Mutating an antibody Fv against a Myxococcota DUF2325 domain

The starting antibody covers a surface made of a helix, an acidic loop and the strand that follows it, on a DUF2325 domain-containing protein from Myxococcota. All structures and outcomes here are model predictions, and none comes from an experiment.

Target: MPPSKSAEPSTVLLLGGKGGLLRHYRDAVEEQGYKLRYFEKRLPSNQRRTLGKVALVVVMVNMMSHALLNQAREAADEGASVVYLKTASVSALRDALSRRA

Starting Fv: VH: QVQLVQSGAEVKKPGSSVKVSCKASGGTSDNYVLSWVRQAPGQGLEWMGGILPIIDTINYAQKFQGRVTITADESTSTAYMELSSLRSEDTAVYYCARHDVPYIPPEPDNVWGQGTMVTVSS VL: QSVLTQPPSVSGAPGQRVTISCTGGNSNIGSGRPVHWYQQLPGAAPKLLIYGTKPGPSGVPDRFSGSQSGTSASLAITGLQADDEADYYCQSIKPLSGIVFFGGGTQLTVL

Backbone model:
Amino acid sequence: MPPSKSAEPSTVLLLGGKGGLLRHYRDAVEEQGYKLRYFEKRLPSNQRRTLGKVALVVVMVNMMSHALLNQAREAADEGASVVYLKTASVSALRDALSRRA
Amino acid sequence: QVQLVQSGAEVKKPGSSVKVSCKASGGTSDNYVLSWVRQAPGQGLEWMGGILPIIDTINYAQKFQGRVTITADESTSTAYMELSSLRSEDTAVYYCARHDVPYIPPEPDNVWGQGTMVTVSS
Amino acid sequence: QSVLTQPPSVSGAPGQRVTISCTGGNSNIGSGRPVHWYQQLPGAAPKLLIYGTKPGPSGVPDRFSGSQSGTSASLAITGLQADDEADYYCQSIKPLSGIVFFGGGTQLTVL
Repeated sequence: MPPSKSAEPSTVLLLGGKGGLLRHYRDAVEEQGYKLRYFEKRLPSNQRRTLGKVALVVVMVNMMSHALLNQAREAADEGASVVYLKTASVSALRDALSRRA
Repeated sequence: QVQLVQSGAEVKKPGSSVKVSCKASGGTSDNYVLSWVRQAPGQGLEWMGGILPIIDTINYAQKFQGRVTITADESTSTAYMELSSLRSEDTAVYYCARHDVPYIPPEPDNVWGQGTMVTVSS
Repeated sequence: QSVLTQPPSVSGAPGQRVTISCTGGNSNIGSGRPVHWYQQLPGAAPKLLIYGTKPGPSGVPDRFSGSQSGTSASLAITGLQADDEADYYCQSIKPLSGIVFFGGGTQLTVL
């Protein structure tokens, strides 16, 4: 569980997926005390410094372009835990987050 | 548990190529890298490259870029590493190894093949 | 070159405690990336000993443990036994690329 006294909650970086589900993705992530940063197709270079402390990168492989993956590698392929999901479903995201807890 | 079984030892002449196979059986995770790692006599482990199959990604260590080709055949659960333009310095044991990508809490399934000795001599 | 630095050798007497360090930089160990440890007995393939700070597969004795802090990781071995004489390697992985780094290895001698 993220500490309640932190200035900012830790970030789940979600890549790919279906943009129409963003509200549901955010609800799932915030249920666990994290904040969501979501990038469906691009991660612009100017967003890198704004990611904060990334606790987990979730990659929804069915919706992942090589361009987005390369941008994510430049931004987040340092120390965060990573999970690859074969679906874009909110339930798969919830399951992955609950196993982390 | 996953098991990795490699092809047998090879003796090669300088300038030729070698292709080593690595057949996988078992295993429950798809969040892994399959690596090729070699070890020259009396030396440490040297990562040559690897494949991250779930996102169809292959990377090579810079030292081997241009000489190594890593492939996989999903229908037979077999990966291959081909090293070209062999020299005597390429004499080593070649391992395939499975490394789970960091993801808590699954139990790690990190295993190595038995190794394949490749000897390069004239 | 190796991104992860290990001492080339360490030694200890039976029953003693030794530690093997693995030092990286801010963009690997310092960024929170787990460090894994492998034991390689003479003539054998490496085997997973420690996964992050957790014991590896069942059968690894409790006297082996791992820790990480800052830009360093450490493997501790207590109650040294002759059978612990082996080479030990630390490892880290870039999980979005699948690029793997190994330390140079540490030869443990049991006196």

HC and LC mark the antibody's heavy and light chains, each numbered sequentially rather than by an antibody scheme. Residues without a chain label belong to the target.

The helix presents Leu69, Ala72 and Arg73, the loop Asp77 and Glu78, and the strand Val82 and Tyr84, with Val61 and Lys86 nearby. The heavy chain gathers around Tyr84, while the light chain meets the helix and acidic loop. Each step is compared with the baseline, the best design so far.

1. LC G32S + LC L96K is predicted to bind far worse. In the baseline, LC Gly32 of CDR-L1 grazes Gly79, while LC Leu96 of CDR-L3 nestles among Ala72, Arg73, Ala76, Asp77, Val82 and Tyr84. The variant cannot be placed reliably, so its contacts are unknown. A charged lysine may be unwelcome in this largely nonpolar hollow, though the serine could also contribute.

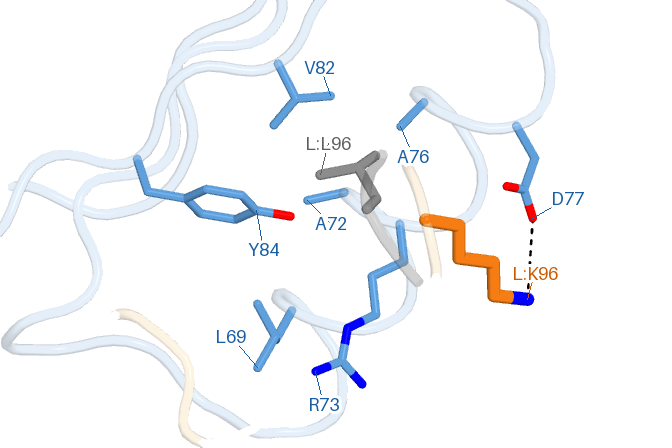
LC L96K near Arg73, Val82 and Tyr84, with the old side chain gray, the new one orange and target residues blue, as in all the close-ups. In every panel, a dashed line is a polar contact in that particular model; the text follows the consensus of the predictions, so the two can differ.

2. With HC T57P + LC G32S, predicted binding is far worse and no dependable complex emerges. HC Thr57 in CDR-H2 hydrogen-bonds to Arg73, which proline's side chain cannot do. The serine also features in step 1, so the loop may need glycine's flexibility, but neither step tests it alone.

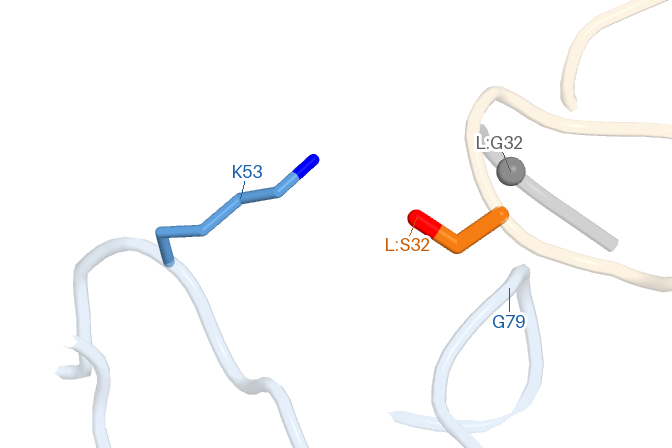
LC G32S near Lys53 and Gly79, with the variant laid onto the earlier design's pose.

3. LC R33G + LC L96I is predicted to bind far worse, with its position on the target uncertain. Glycine removes the CDR-L1 side chain that hydrogen-bonds to the backbone of Asp77 and Glu78. Isoleucine keeps LC position 96 hydrophobic but branches closer to the backbone, which may fit the hollow less well.

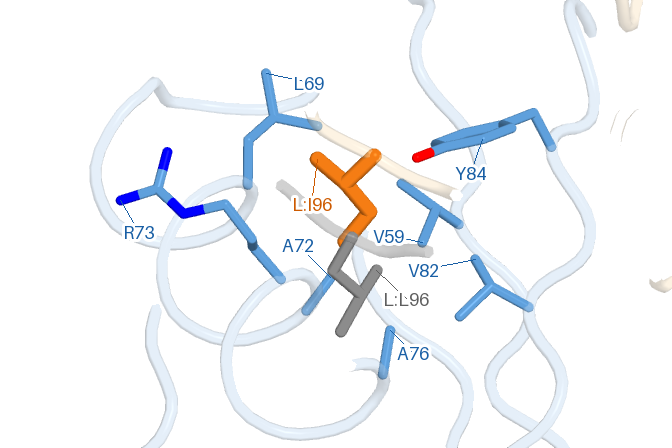
LC L96I near Ala72, Arg73, Ala76 and Val82.

4. The prediction for HC N31Y + LC L96M is worse binding. In CDR-H1, the tyrosine rests against Tyr84 and Lys86 but lacks the asparagine's hydrogen bond to the Tyr84 backbone. Methionine keeps the backbone bonds to Arg73 and Asp77 and reaches Val59 and Leu69, leaving Ala72 and Tyr84. The antibody repositions, gaining CDR-H3 backbone bonds to Tyr84 and losing the salt bridge from HC Asp30 to Lys86, apparently a poor trade.

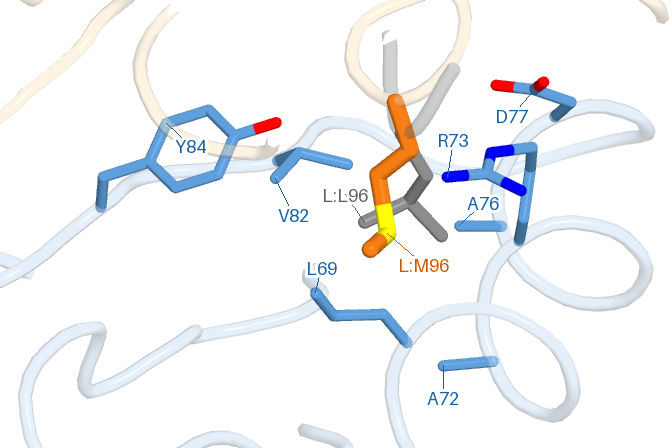
LC L96M near Leu69, Arg73, Ala76 and Val82.

5. HC P102L + HC I104L is expected to bind far worse, and no reliable arrangement is found. These CDR-H3 residues only brush the target, the proline at Ser81 and Val82 and the isoleucine at Arg99. Such light contacts do not explain the result, though the proline may hold the loop in shape.

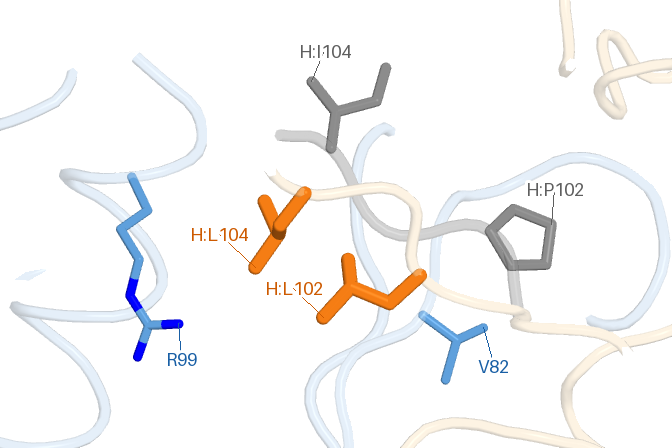
HC P102L + HC I104L near Val82 and Arg99, with the variant laid onto the earlier design's pose.

6. For HC I54Y + LC P95A, the model predicts far worse binding and settles on no clear complex. HC Ile54 sits against Val61, Tyr84 and Lys86, where an aromatic ring may be too bulky. LC Pro95 leans on Val82 and makes a backbone hydrogen bond to Tyr84, a geometry that alanine may hold less firmly.

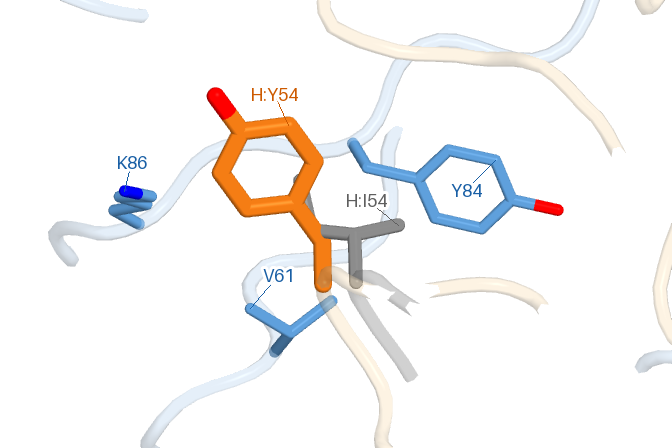
HC I54Y near Val61, Tyr84 and Lys86.

7. HC N31F + LC L96F is predicted to bind far worse, without a trustworthy placement. Phenylalanine, like tyrosine in step 4, cannot reproduce the amide of HC Asn31, which bonds to the Tyr84 backbone. At LC position 96, a rigid ring may crowd the space between helix and strand.

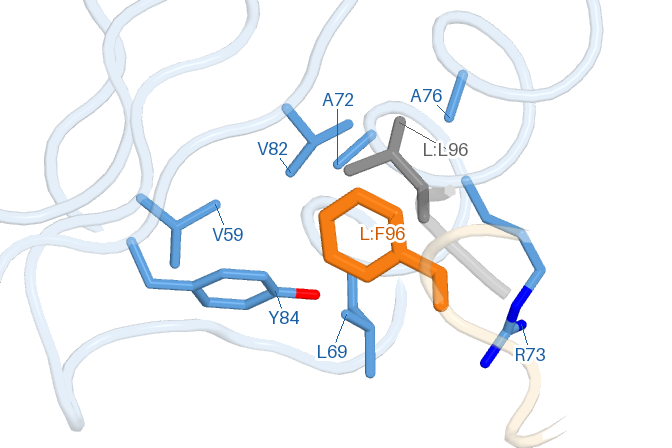
LC L96F near Leu69, Ala72, Arg73 and Val82.

8. Predicted binding is worse with LC P95Y + LC S97Y. LC Tyr95 merely skims Tyr84, without proline's backbone bond or Val82 contact. LC Tyr97 lies against Arg73 instead of hydrogen-bonding to Asp77. HC Tyr103 gains Arg100, but light-chain contacts with Ala72, Asp77 and Glu78 lapse, suggesting that the rings unseat CDR-L3.

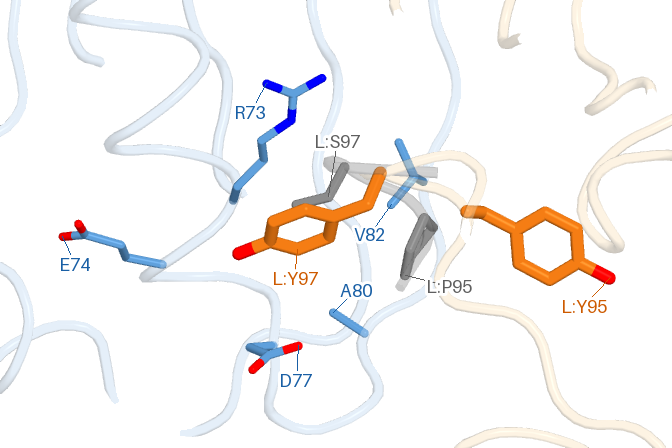
LC P95Y + LC S97Y near Arg73, Asp77 and Val82.

9. HC Y103F + LC L96F is predicted to bind far worse and cannot be positioned with confidence. HC Tyr103 only grazes Val82 and Val83, and the mutation removes just its hydroxyl. That makes LC L96F, shared with step 7, the likelier cause, though it is never tested alone.

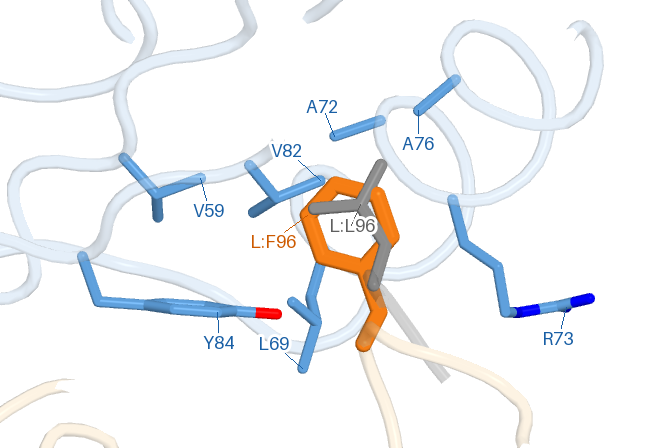
LC L96F near Val59, Ala76, Val82 and Tyr84.

10. HC I55F + HC Y103I gives worse predicted binding. HC Phe55 keeps Leu69 and Tyr84 but exchanges Val61 for Met64, and HC Ile103 meets Tyr84 and Lys86. As in step 4, the antibody moves and CDR-H3 gains contacts along the strand. These seemingly fail to repay the loss of the HC Asp30 salt bridge and the HC Asn31 hydrogen bond.

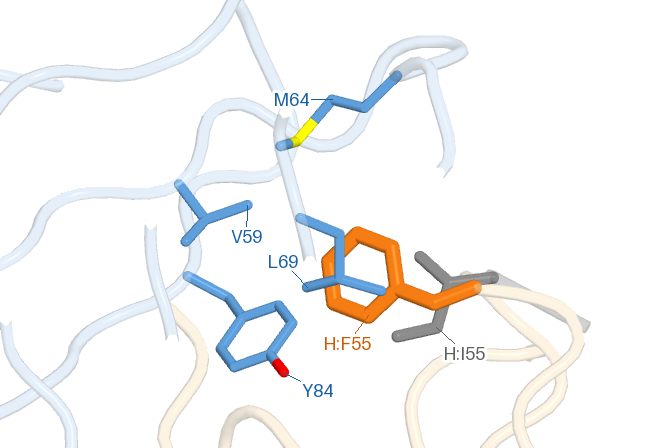
HC I55F near Met64, Leu69 and Tyr84, with the old binder laid onto the new pose.

11. HC L52I + HC P106K is predicted to bind better. In CDR-H2, isoleucine touches Tyr84 more lightly than leucine does, and neither proline nor lysine at HC position 106 has a lasting contact. LC Ser31 also loses its hold on Glu78. The contacts do not explain the gain, which might come from loop shape. Both mutations enter the baseline.

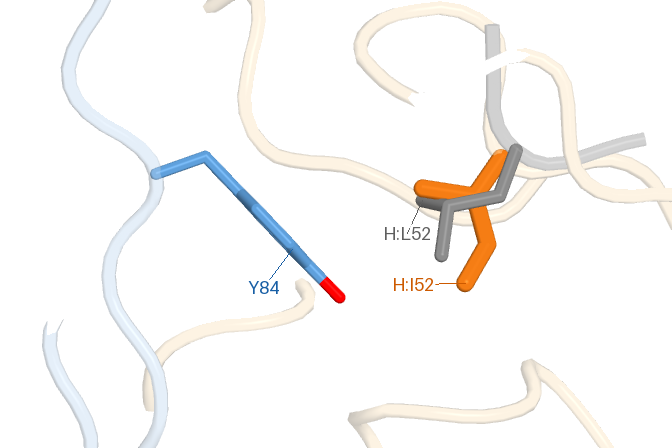
HC L52I beside Tyr84.

12. HC V101T + LC S97N is also predicted to bind better. In CDR-H3, valine lies against Val82 and Tyr84. The similarly shaped threonine keeps Tyr84 and hydrogen-bonds to the Val82 backbone through both its side chain and main chain, plausibly satisfying an exposed strand edge. LC Asn97 rests on Arg73, giving up serine's bonds to Asp77, and LC Leu96 loses its backbone bond there too. Elsewhere, HC Glu107 gains a salt bridge to Arg99, LC Arg33 settles on Gly79 and LC Pro95 on Ser81. The pair shares the credit and joins the baseline.

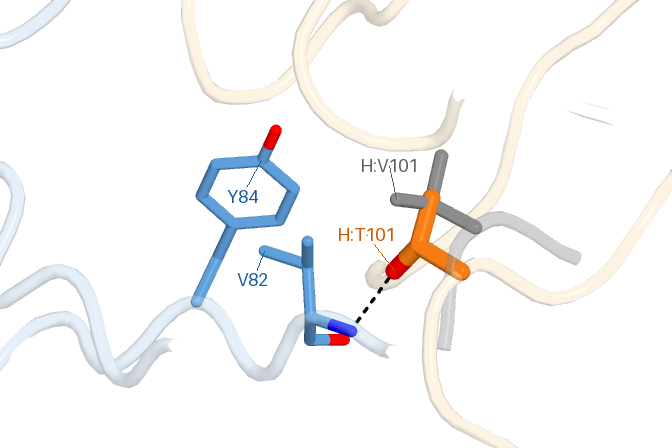
HC V101T beside Val82 and Tyr84.

13. With HC I55L + HC E107I, the prediction is far worse binding. Leucine keeps Val61 and Tyr84 and adds Leu69, but isoleucine cannot form glutamate's salt bridge to Arg99. The main-chain bond from HC Thr101 to Val82 also disappears. Losing these polar links probably outweighs the extra packing.

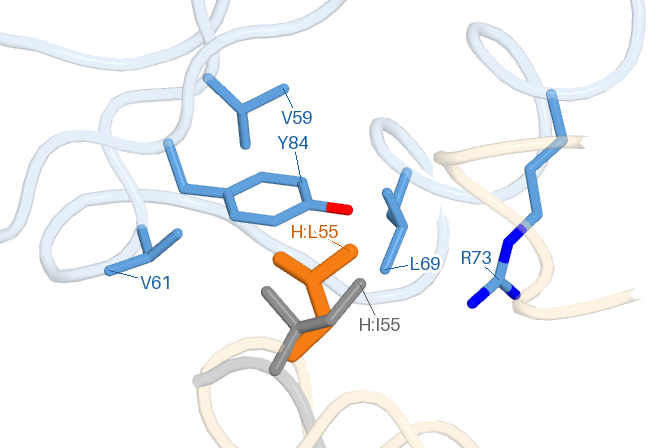
HC I55L near Val61, Leu69 and Tyr84.

14. LC S27T + LC P34D is expected to bind far worse. Neither new CDR-L1 residue holds a contact, and of the old pair only the proline brushes Gly79. Despite a new bond from HC Pro102 to Ser81, CDR-H3 loses the Arg99 salt bridge, the main-chain bond to Val82 and the HC Thr101 contact with Tyr84. The effect looks indirect, perhaps from losing proline's rigidity or adding negative charge near the acidic loop.

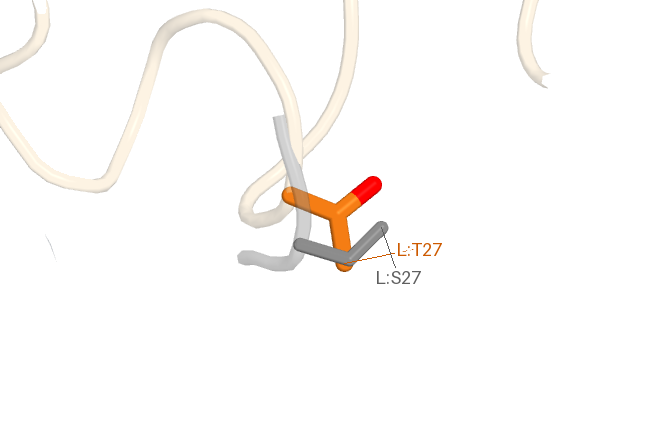
LC S27T, with no target residue close enough to be drawn.

15. LC S31Y + LC R33N is predicted to bind far worse. The tyrosine only skims Glu78 and Gly79, adding little to serine's faint contact. LC Arg33 forms a salt bridge with Asp77, bonds to its backbone and lies against Gly79, whereas the shorter, neutral asparagine just grazes Gly79. That loss is the likely cause, and a new LC Leu96 contact with Tyr84 does not offset it.

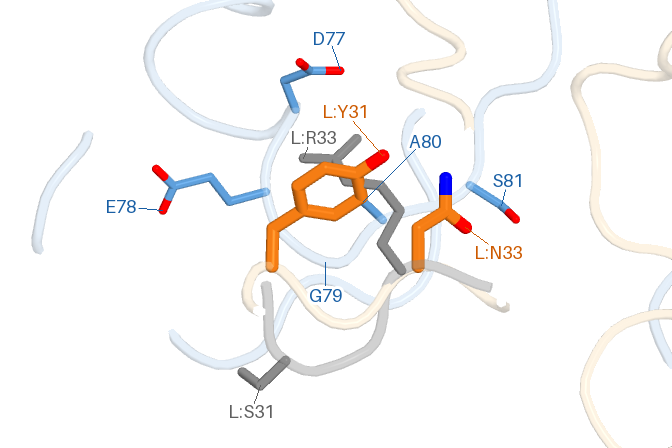
LC S31Y + LC R33N near Asp77, Glu78 and Gly79.

The best design is the baseline from step 12, carrying HC L52I + HC V101T + HC P106K + LC S97N. It is predicted to bind far better than the starting antibody, with a confidently modelled interface.

Final Fv: VH: QVQLVQSGAEVKKPGSSVKVSCKASGGTSDNYVLSWVRQAPGQGLEWMGGIIPIIDTINYAQKFQGRVTITADESTSTAYMELSSLRSEDTAVYYCARHDTPYIPKEPDNVWGQGTMVTVSS VL: QSVLTQPPSVSGAPGQRVTISCTGGNSNIGSGRPVHWYQQLPGAAPKLLIYGTKPGPSGVPDRFSGSQSGTSASLAITGLQADDEADYYCQSIKPLNGIVFFGGGTQLTVL

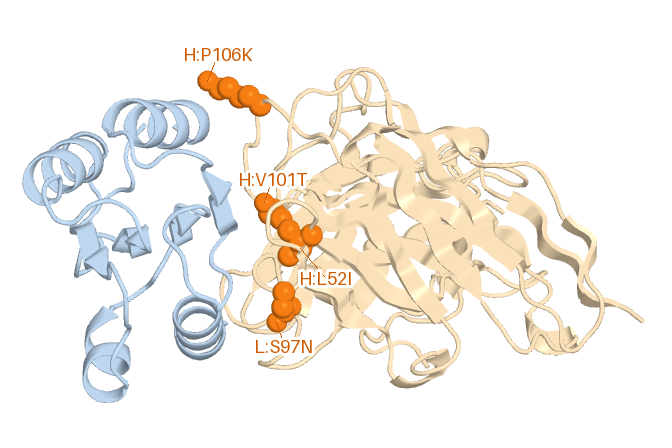
The whole final complex, with the target pale blue, the binder pale orange and side chains that differ from the start as orange spheres.

The predictions favor aliphatic side chains on this target's nonpolar patches: isoleucines at HC positions 52, 54 and 55 around Tyr84 and Val61, and LC Leu96 between helix and strand, beside LC Pro95. They favor compact hydrogen-bonding residues along the strand, with HC Thr101 at Val82 and HC Asn31 at Tyr84, while HC Thr57 and LC Asn97 meet Arg73. Complementary charges complete the interface: HC Asp30 for Lys86, HC Glu107 for Arg99, and LC Arg33 and LC Lys94 for Asp77.

They disfavor new aromatic rings at these contacts, replacing LC Leu96 or LC Gly32, removing the charge of LC Arg33 or HC Glu107, and changing the prolines at HC position 102 and LC positions 34 and 95. Because mutations are always tested in pairs, these single-position preferences remain inferences.